# Redesigning a minibinder for a mycobacterial acyl carrier protein

A conserved serine, the usual anchor for a phosphopantetheine arm, is the signature residue of acyl carrier proteins. Our target is one from Mycobacterium, and that serine borders a site that mixes hydrophobic and charged side chains. A 74-residue minibinder meets the site with two helices.

Target sequence: MSIRDRVRRYIIEDLKWPDEPSALTDDFSLIEGRVLDSIRVLSLVQFLESEYGIEVRDTEITSQHLDTLARIENYVTTKQAPQGQESG

Starting binder: NNPFYSEEEKEIIRGEIAIVEAELKEIRSRVKNLYEEEKGAGGKEAERIYAEMENLVAEHEKLVAILKALEAML

Predicted complex (target, then binder):
């Protein structure tokens, strides 16, 4: 299962997405769509750390990394690469 | 302008960063536990849990700002 599909399922099931599953597209803004707020973003981060074995730094909890399924997938993929420098 | 810090001063700053990061992880853990507890709660208990989570989130935001300021010193 792709990272996007697994996170989509998490949003639908655990964050109780209220609309049709197809409305939750890869580029849907989770912040503007009010799926994520300050509490739910921390729950999402815990899920990502547990599911993918990554460490999310508190300074990396930003819309640049987390606002859409596509951004989340890119961020998680970057964090799964060998620890280094430019994968930040 | 760039501050000039010795390696000793930078090590102190890194120590403070580590302390703040540990506090942030503790807050995240508590919010996660409260989030799961709130799912099973009803009425006023759920409202109390939600209010506590809001307070923790506000504290988290303040500590992240401190963390960013410390990191900018390196």
């Amino acid at each position: 299962m792709s990272i996007r599909d697994r996170v989509r399922r998490y949003i639908i099931e655990d964050l109780k997405w209220p609309d049709e599953p197809s409305a939750l597209t890869d580029d849907f803004s989770l912040i503007e769509g009010r799926v994520l707020d300050s509490i739910r973003v921390l729950s999402l981060v815990q899920f990502l750390e547990s599911e993918y074995g990554i460490e999310v730094r508190d300074t990396e909890i930003t819309s640049q990394h987390l606002d859409t399924l596509a951004r989340i997938e890119n961020y998680v993929t970057t964090k799964q690469a060998p620890q280094g420098q430019e994968s930040g | 302008n760039n501050p000039f810090y010795s390696e000793e001063e930078k090590e102190i700053i890194r120590g403070e960063i580590a302390i703040v990061e540990a506090e942030l992880k503790e807050i995240r853990s508590r919010v996660k536990n409260l989030y799961e507890e709130e799912k099973g709660a009803g009425g006023k208990e759920a409202e109390r849990i939600y209010a506590e989570m809001e307070n923790l989130v506000a504290e988290h935001e303040k500590l992240v700002a401190i963390l960013k300021a410390l990191e900018a010193m390196l």

Nothing here is measured in the laboratory: structures and binding effects are computational predictions. Each mutant is made from the best design so far and compared with it. Residues belong to the binder unless marked as the target's.

## Mutant 1

R28, on helix 1, forms salt bridges with target E49 and D58, hydrogen-bonds to the backbone of target V56 and rests on target L42. E71, on helix 2, pairs with target R57. How does R28M + E71D affect recognition?

Predicted recognition suffers badly, and no reliable binding arrangement emerges. Methionine cannot supply arginine's charge or hydrogen bonds, and aspartate has less reach than glutamate; either could matter.

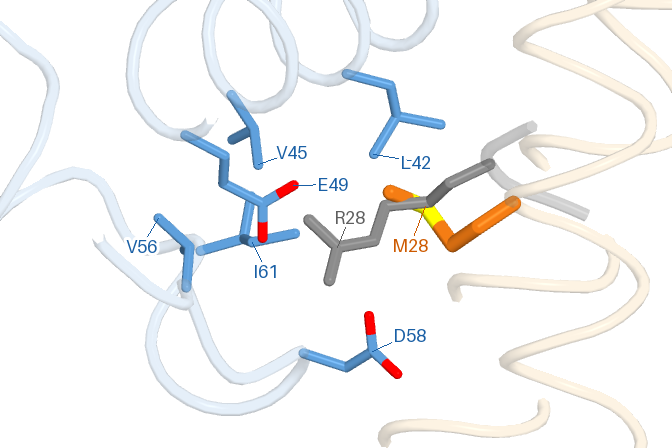
R28->M beside target L42, E49, V56 and D58, with the old side chain gray, the new one orange and target residues blue. In every panel, a dashed line is a polar contact in that particular model; the text counts only contacts that most of the models share.

## Mutant 2

L24 lies against target D58, while E71 bridges to target R57. Does L24->H + E71->Q undermine what the starting design does well?

Yes, severely, by prediction. The model cannot place the binder with confidence. Glutamine removes a complementary charge, and histidine's rigid ring may crowd target D58.

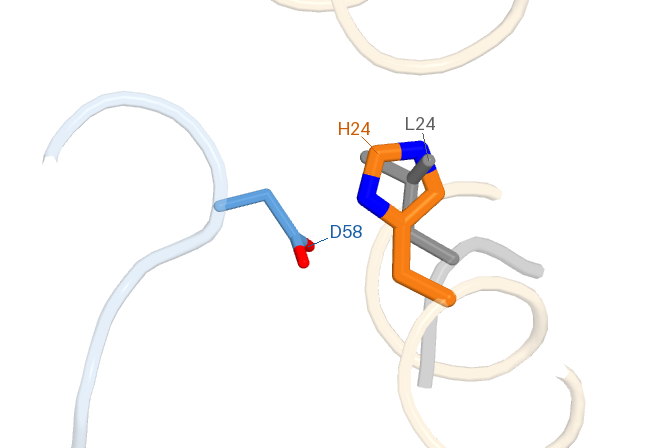
L24->H beside target D58.

## Mutant 3

Consider L24->A + E71->D, again at the contacts with target D58 and R57. Does it raise, lower or preserve binding?

It raises predicted binding greatly, and both mutations carry forward. A24 still meets target D58, whereas D71 only grazes target T59. K32 gains a hydrogen bond to target S43, and L67 loosens from target T59. A smaller residue at 24 may let the helix settle better. Since E71->D is tolerated here, R28->M becomes the likelier cause of mutant 1's result.

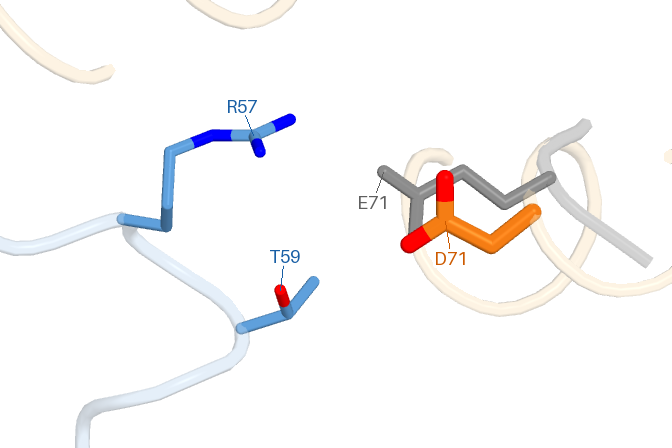
E71->D beside target R57 and T59.

## Mutant 4

E21 pairs with target R57. R28 keeps its polar contacts and lies against target L42, V45 and Q46. What does E21->Y + R28->L do to recognition?

Computed recognition falls sharply, leaving no dependable model of the complex. Both replacements are uncharged, so the binder probably misses its salt bridges to this charged patch.

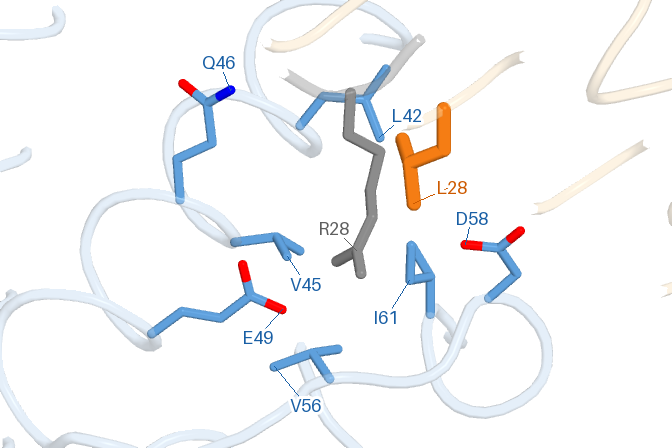
R28->L beside target L42, V45, E49 and D58.

## Mutant 5

K25 bridges to target E49 and E55, and E54 only brushes target I39. Does K25->Y + E54->G undermine the best design so far?

Yes, predicted binding weakens. Y25 merely skims target Q46 and E49, and G54 stays marginal. A24 loses its hold on target D58 as L67 gains one. The bulky ring may sit poorly, or glycine may loosen helix 2.

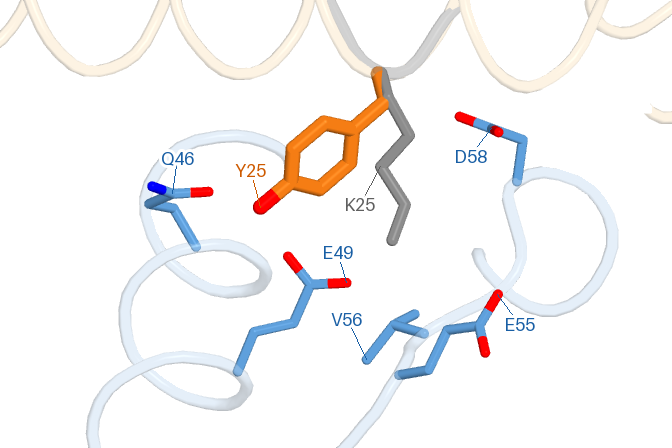
K25->Y beside target Q46, E49 and E55.

## Mutant 6

Consider Y35->H + V57->N. Y35 rests on target L15, R40 and S43, and V57 on target S38, the conserved serine, and target I39. Does binding rise, fall or hold?

It is predicted to fall steeply, with no trustworthy placement of the binder. Both new side chains are more polar, which likely suits the hydrophobic patch around target L15 and I39 poorly.

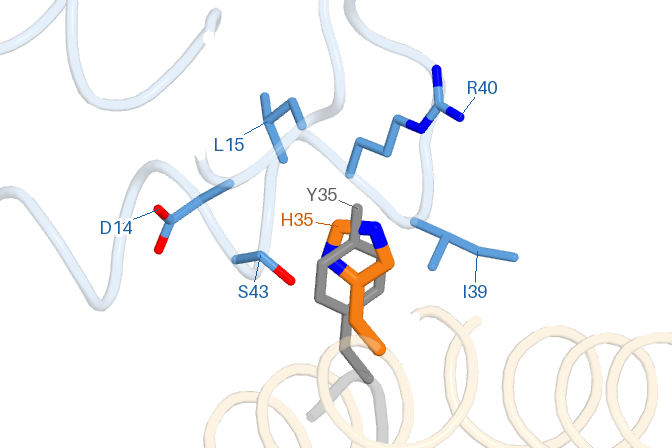
Y35->H beside target L15, I39, R40 and S43.

## Mutant 7

E21 bridges to target R57, and L67 lightly touches target D58 and T59. How does recognition respond to E21->D + L67->F?

It is much poorer in the prediction. D21 keeps the salt bridge but brings its negative charge near target D58, while F67 presses on target T59. Repulsion or added bulk could be responsible: keeping a salt bridge does not guarantee a good fit.

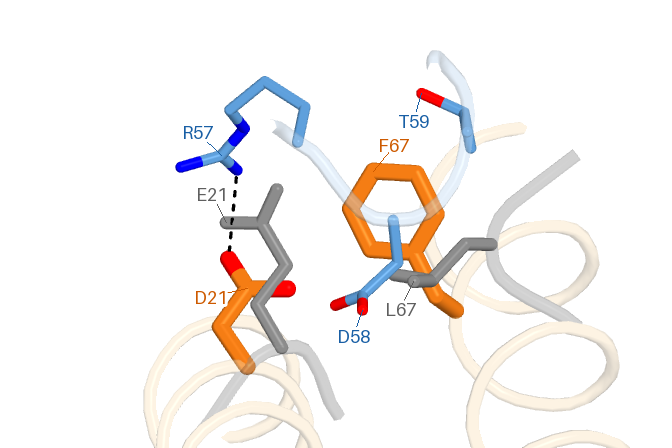
E21->D + L67->F beside target R57, D58 and T59.

## Mutant 8

K32 hydrogen-bonds to target S43 and lies against target Q46, while K68 grazes target T59. Does K32->A + K68->D undermine the existing interface?

No, it builds on it: predicted binding improves, and both mutations are kept. A32 still meets target Q46, and D68 remains peripheral. R28 gains contact with target I61, although K25 loses its bridge to target E55 and H60 leaves target L42. Trimming a long side chain may help the surfaces nest, but neither mutation is tested alone.

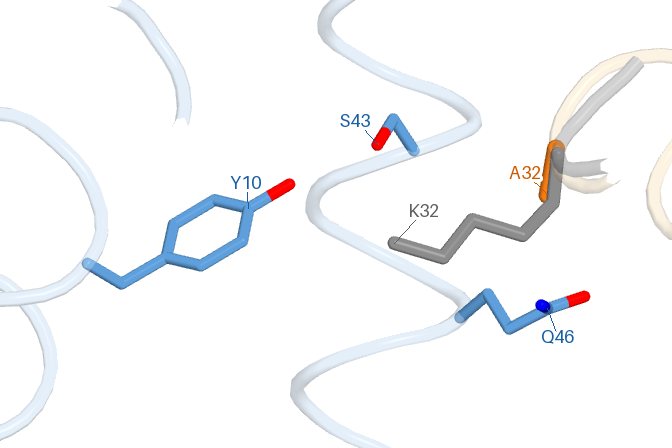
K32->A beside target S43 and Q46.

## Mutant 9

Consider A24->G + K25->P, where A24 sits against target D58 and K25 pairs with target E49. Is binding raised, lowered or preserved?

Modelled binding is roughly preserved, and the mutations are not adopted. Both new residues only brush target D58. L63 now contacts it, while R28 leaves target I61. Glycine and proline usually destabilize helices, yet the result suggests that K25's salt bridge is dispensable.

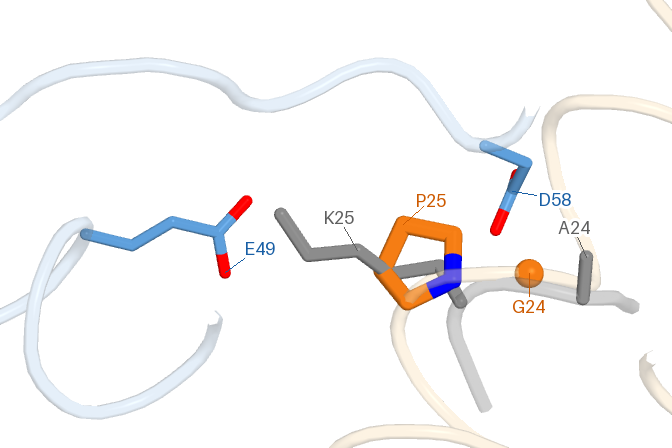
A24->G + K25->P beside target E49 and D58.

## Mutant 10

R28 holds its polar network and touches target L42, V45 and I61; N33 grazes target Q46. What effect does R28->N + N33->V have on recognition?

Predicted recognition suffers heavily. N28 manages only a hydrogen bond to target D58, V33 makes no lasting contact, and K25 takes over the bond to the backbone of target V56. Asparagine seems to lack both the reach and the charge this position needs.

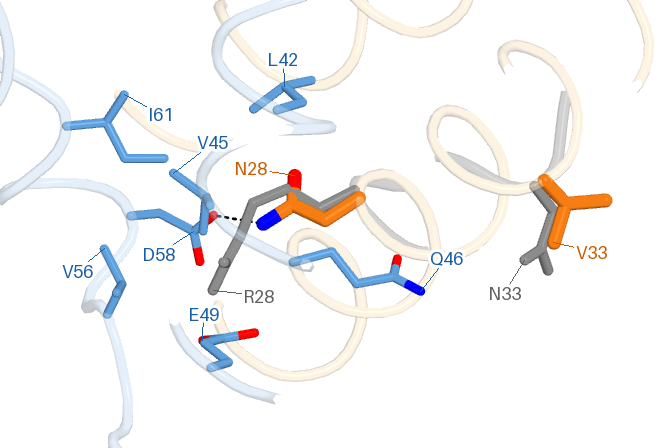
R28->N + N33->V beside target L42, Q46, E49, V56 and D58.

## Mutant 11

N33 skims target Q46, and Y35 spans target L15, I39, R40 and S43. Does N33->Q + Y35->Q undermine the best design so far?

Yes, binding is expected to weaken. Q33 loses touch, and Q35 retains only contact with target I39 and a hydrogen bond to target S43. V64 gains target T59, but A32 leaves target Q46 and K39 loses its salt bridge to target D14. Glutamine probably cannot cover the surface that tyrosine's ring does.

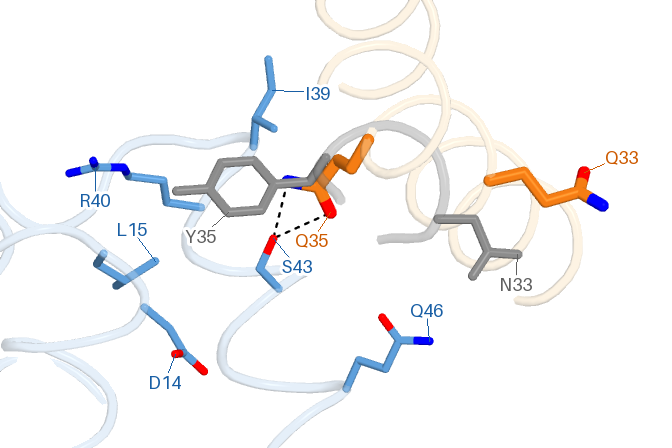
N33->Q + Y35->Q beside target L15, I39, R40, S43 and Q46.

## Mutant 12

Consider A24->L + S29->N. A24 meets target D58, and S29 just reaches target Q46. Which way, if any, does binding move?

Predicted binding drops. L24 still contacts target D58, N29 adds a hydrogen bond to target Q46, and R28 shifts its packing from target I61 to D58. Together with mutants 2, 3 and 9, this suggests that position 24 prefers a small residue, though each test includes a second mutation.

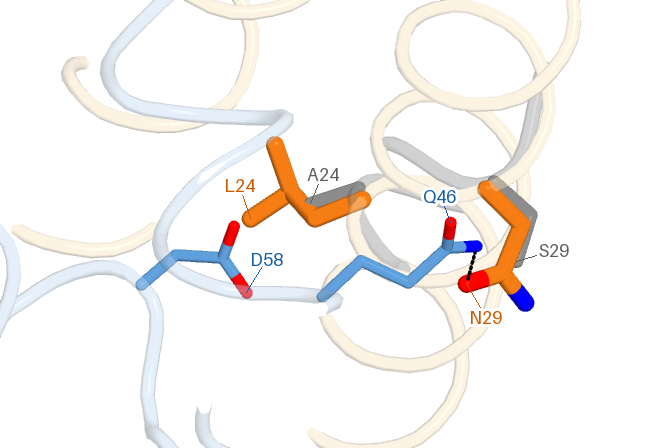
A24->L + S29->N beside target Q46 and D58.

## Mutant 13

E21 pairs with target R57, and R28 with target E49 and D58. How does the target receive E21->Y + R28->M?

Computed recognition is far poorer, with no convincing bound arrangement. Methionine is long and flexible like arginine but uncharged, so the salt bridges at both positions are again the likely loss.

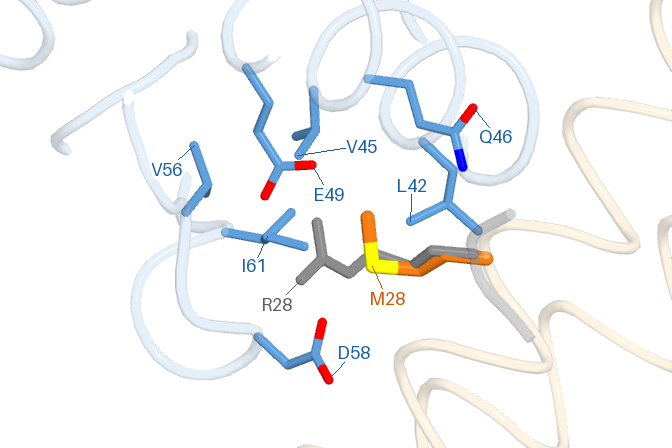
R28->M beside target L42, E49, V56 and D58.

## Mutant 14

Neither A22, on helix 1, nor R48, on helix 2, makes lasting contact with the target. Does A22->P + R48->E undermine the design?

No, predicted binding improves, and both mutations carry forward. The new residues also stay clear of the target. R28 shifts its packing from target I61 to D58, and K25 loses its bridge to target E49. These contacts do not explain the gain.

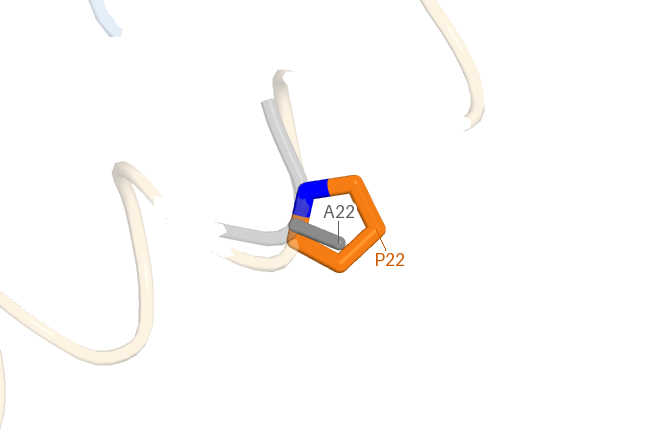
A22->P, with no target residue near enough to draw.

## Mutant 15

Consider M53->V + D71->Q. M53 rests on target I39, while D71 now bridges to target R57 and hydrogen-bonds to target T59. Does binding rise, fall or hold?

Modelled binding falls sharply. V53 still touches target I39, but Q71 only grazes target R57. V57 loses target S38 and I39, and R28 trades packing on target D58 for V45. The missing charge, the shorter residue at 53, or both may unseat helix 2.

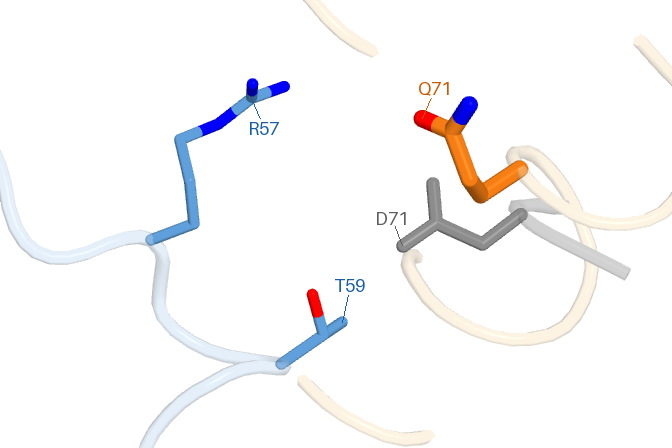
D71->Q beside target R57 and T59.

## Mutant 16

E47 has no steady partner on the target, and H60 hydrogen-bonds to target D58. What does E47->R + H60->R do to recognition?

Predicted recognition looks essentially the same, so neither is kept. R47 stays out of contact. R60 forms a salt bridge with target D58 and lies on target L42, but V57 loses target I39. The gains and the loss may cancel.

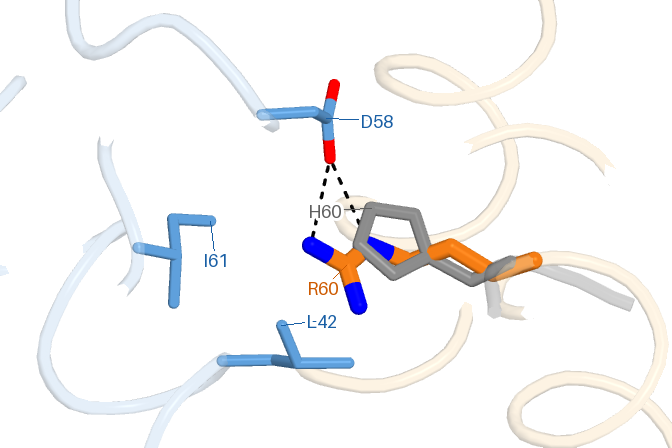
H60->R beside target L42, D58 and I61.

## Mutant 17

G40 lies off the interface, and H60 bonds to target D58. Does G40->T + H60->R undermine the best design so far?

No, it keeps pace in the prediction, without replacing it. T40 finds no partner. R60 again engages target D58 and L42 while V57 releases target I39, so that exchange appears to come from the arginine.

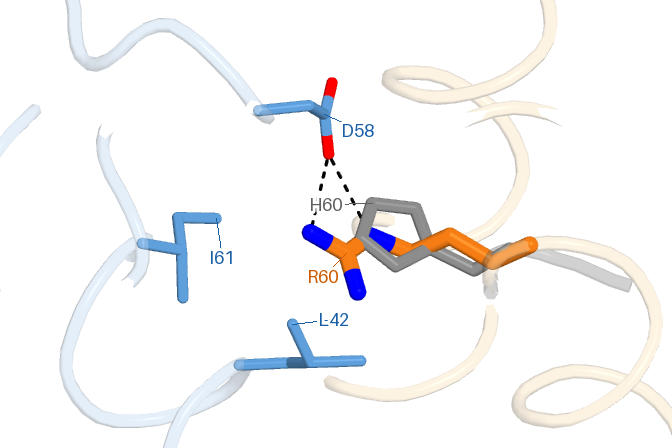
H60->R near target L42 and D58.

## Mutant 18

Consider I12->E + H60->R, pairing another noncontacting position with the histidine at target D58. Is binding raised, lowered or preserved?

Predicted binding is about level, and the design stays unchanged. E12 makes no lasting contact, and R60 repeats its exchange. Similar results with three different companions suggest that histidine and arginine serve equally well here.

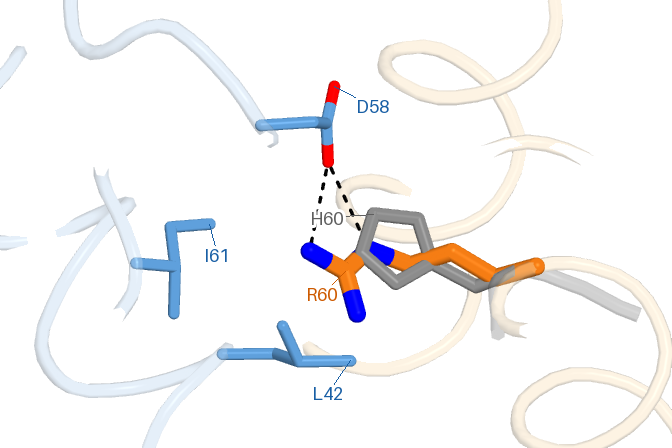
H60->R with target L42, D58 and I61.

## Mutant 19

I17 brushes target R57, and N33 now hydrogen-bonds to target Q46. How does I17->Y + N33->K affect recognition?

Recognition is predicted to suffer. Y17 skims target R57 and T59, and K33 loses contact. K25 regains target E55 and R28 regains target I61, but V31 leaves target I39 and D71 loses both its polar contacts. The tyrosine may displace D71, and the missing bond at 33 could also contribute.

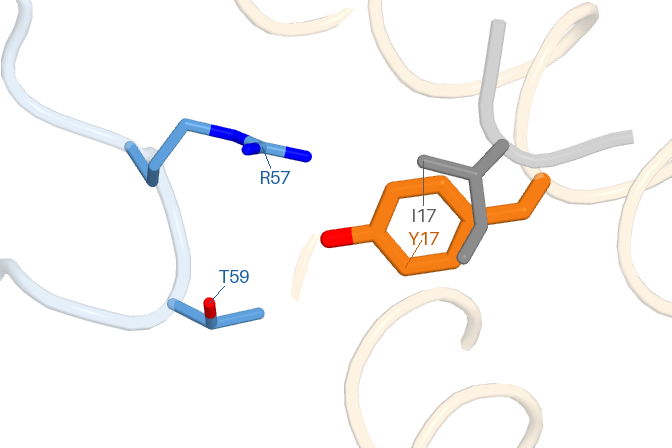
I17->Y beside target R57 and T59.

## What this target wants

The best design overall is mutant 14, carrying A22->P + L24->A + K32->A + R48->E + K68->D + E71->D. Its interface is modelled confidently, and its predicted binding is far better than the starting design's.

Final binder: NNPFYSEEEKEIIRGEIAIVEPEAKEIRSRVANLYEEEKGAGGKEAEEIYAEMENLVAEHEKLVAILDALDAML

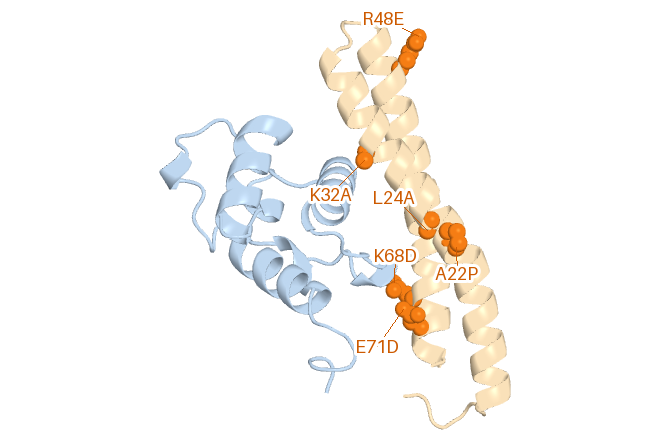
The final complex, with the target pale blue, the binder pale orange and side chains that differ from the start as orange spheres.

Because mutations come in pairs, preferences at single positions are inferences. The predictions favor arginine at 28, whose charged tip joins target E49, D58 and the V56 backbone while its stem lies on target L42. Every mutant replacing it fares far worse. They also favor glutamate at 21 and an acid at 71, aspartate in the final design, both facing target R57.

Around target I39, the predictions favor hydrophobic cover from V31, Y50, M53 and V57, with a broad tyrosine ring at 35 reaching target L15, R40 and S43. Small residues suit 24 and 32. Histidine or arginine at 60 can partner target D58, while N33 and K39 add polar contacts to target Q46 and D14.

The predictions argue against removing charge at 21, 28 or 71, shortening the acid at 21, adding bulk at 17, 24 or 67, and making 35 or 57 more polar. An extra hydrogen bond or salt bridge does not by itself improve predicted binding, so judge each alongside the contacts lost elsewhere.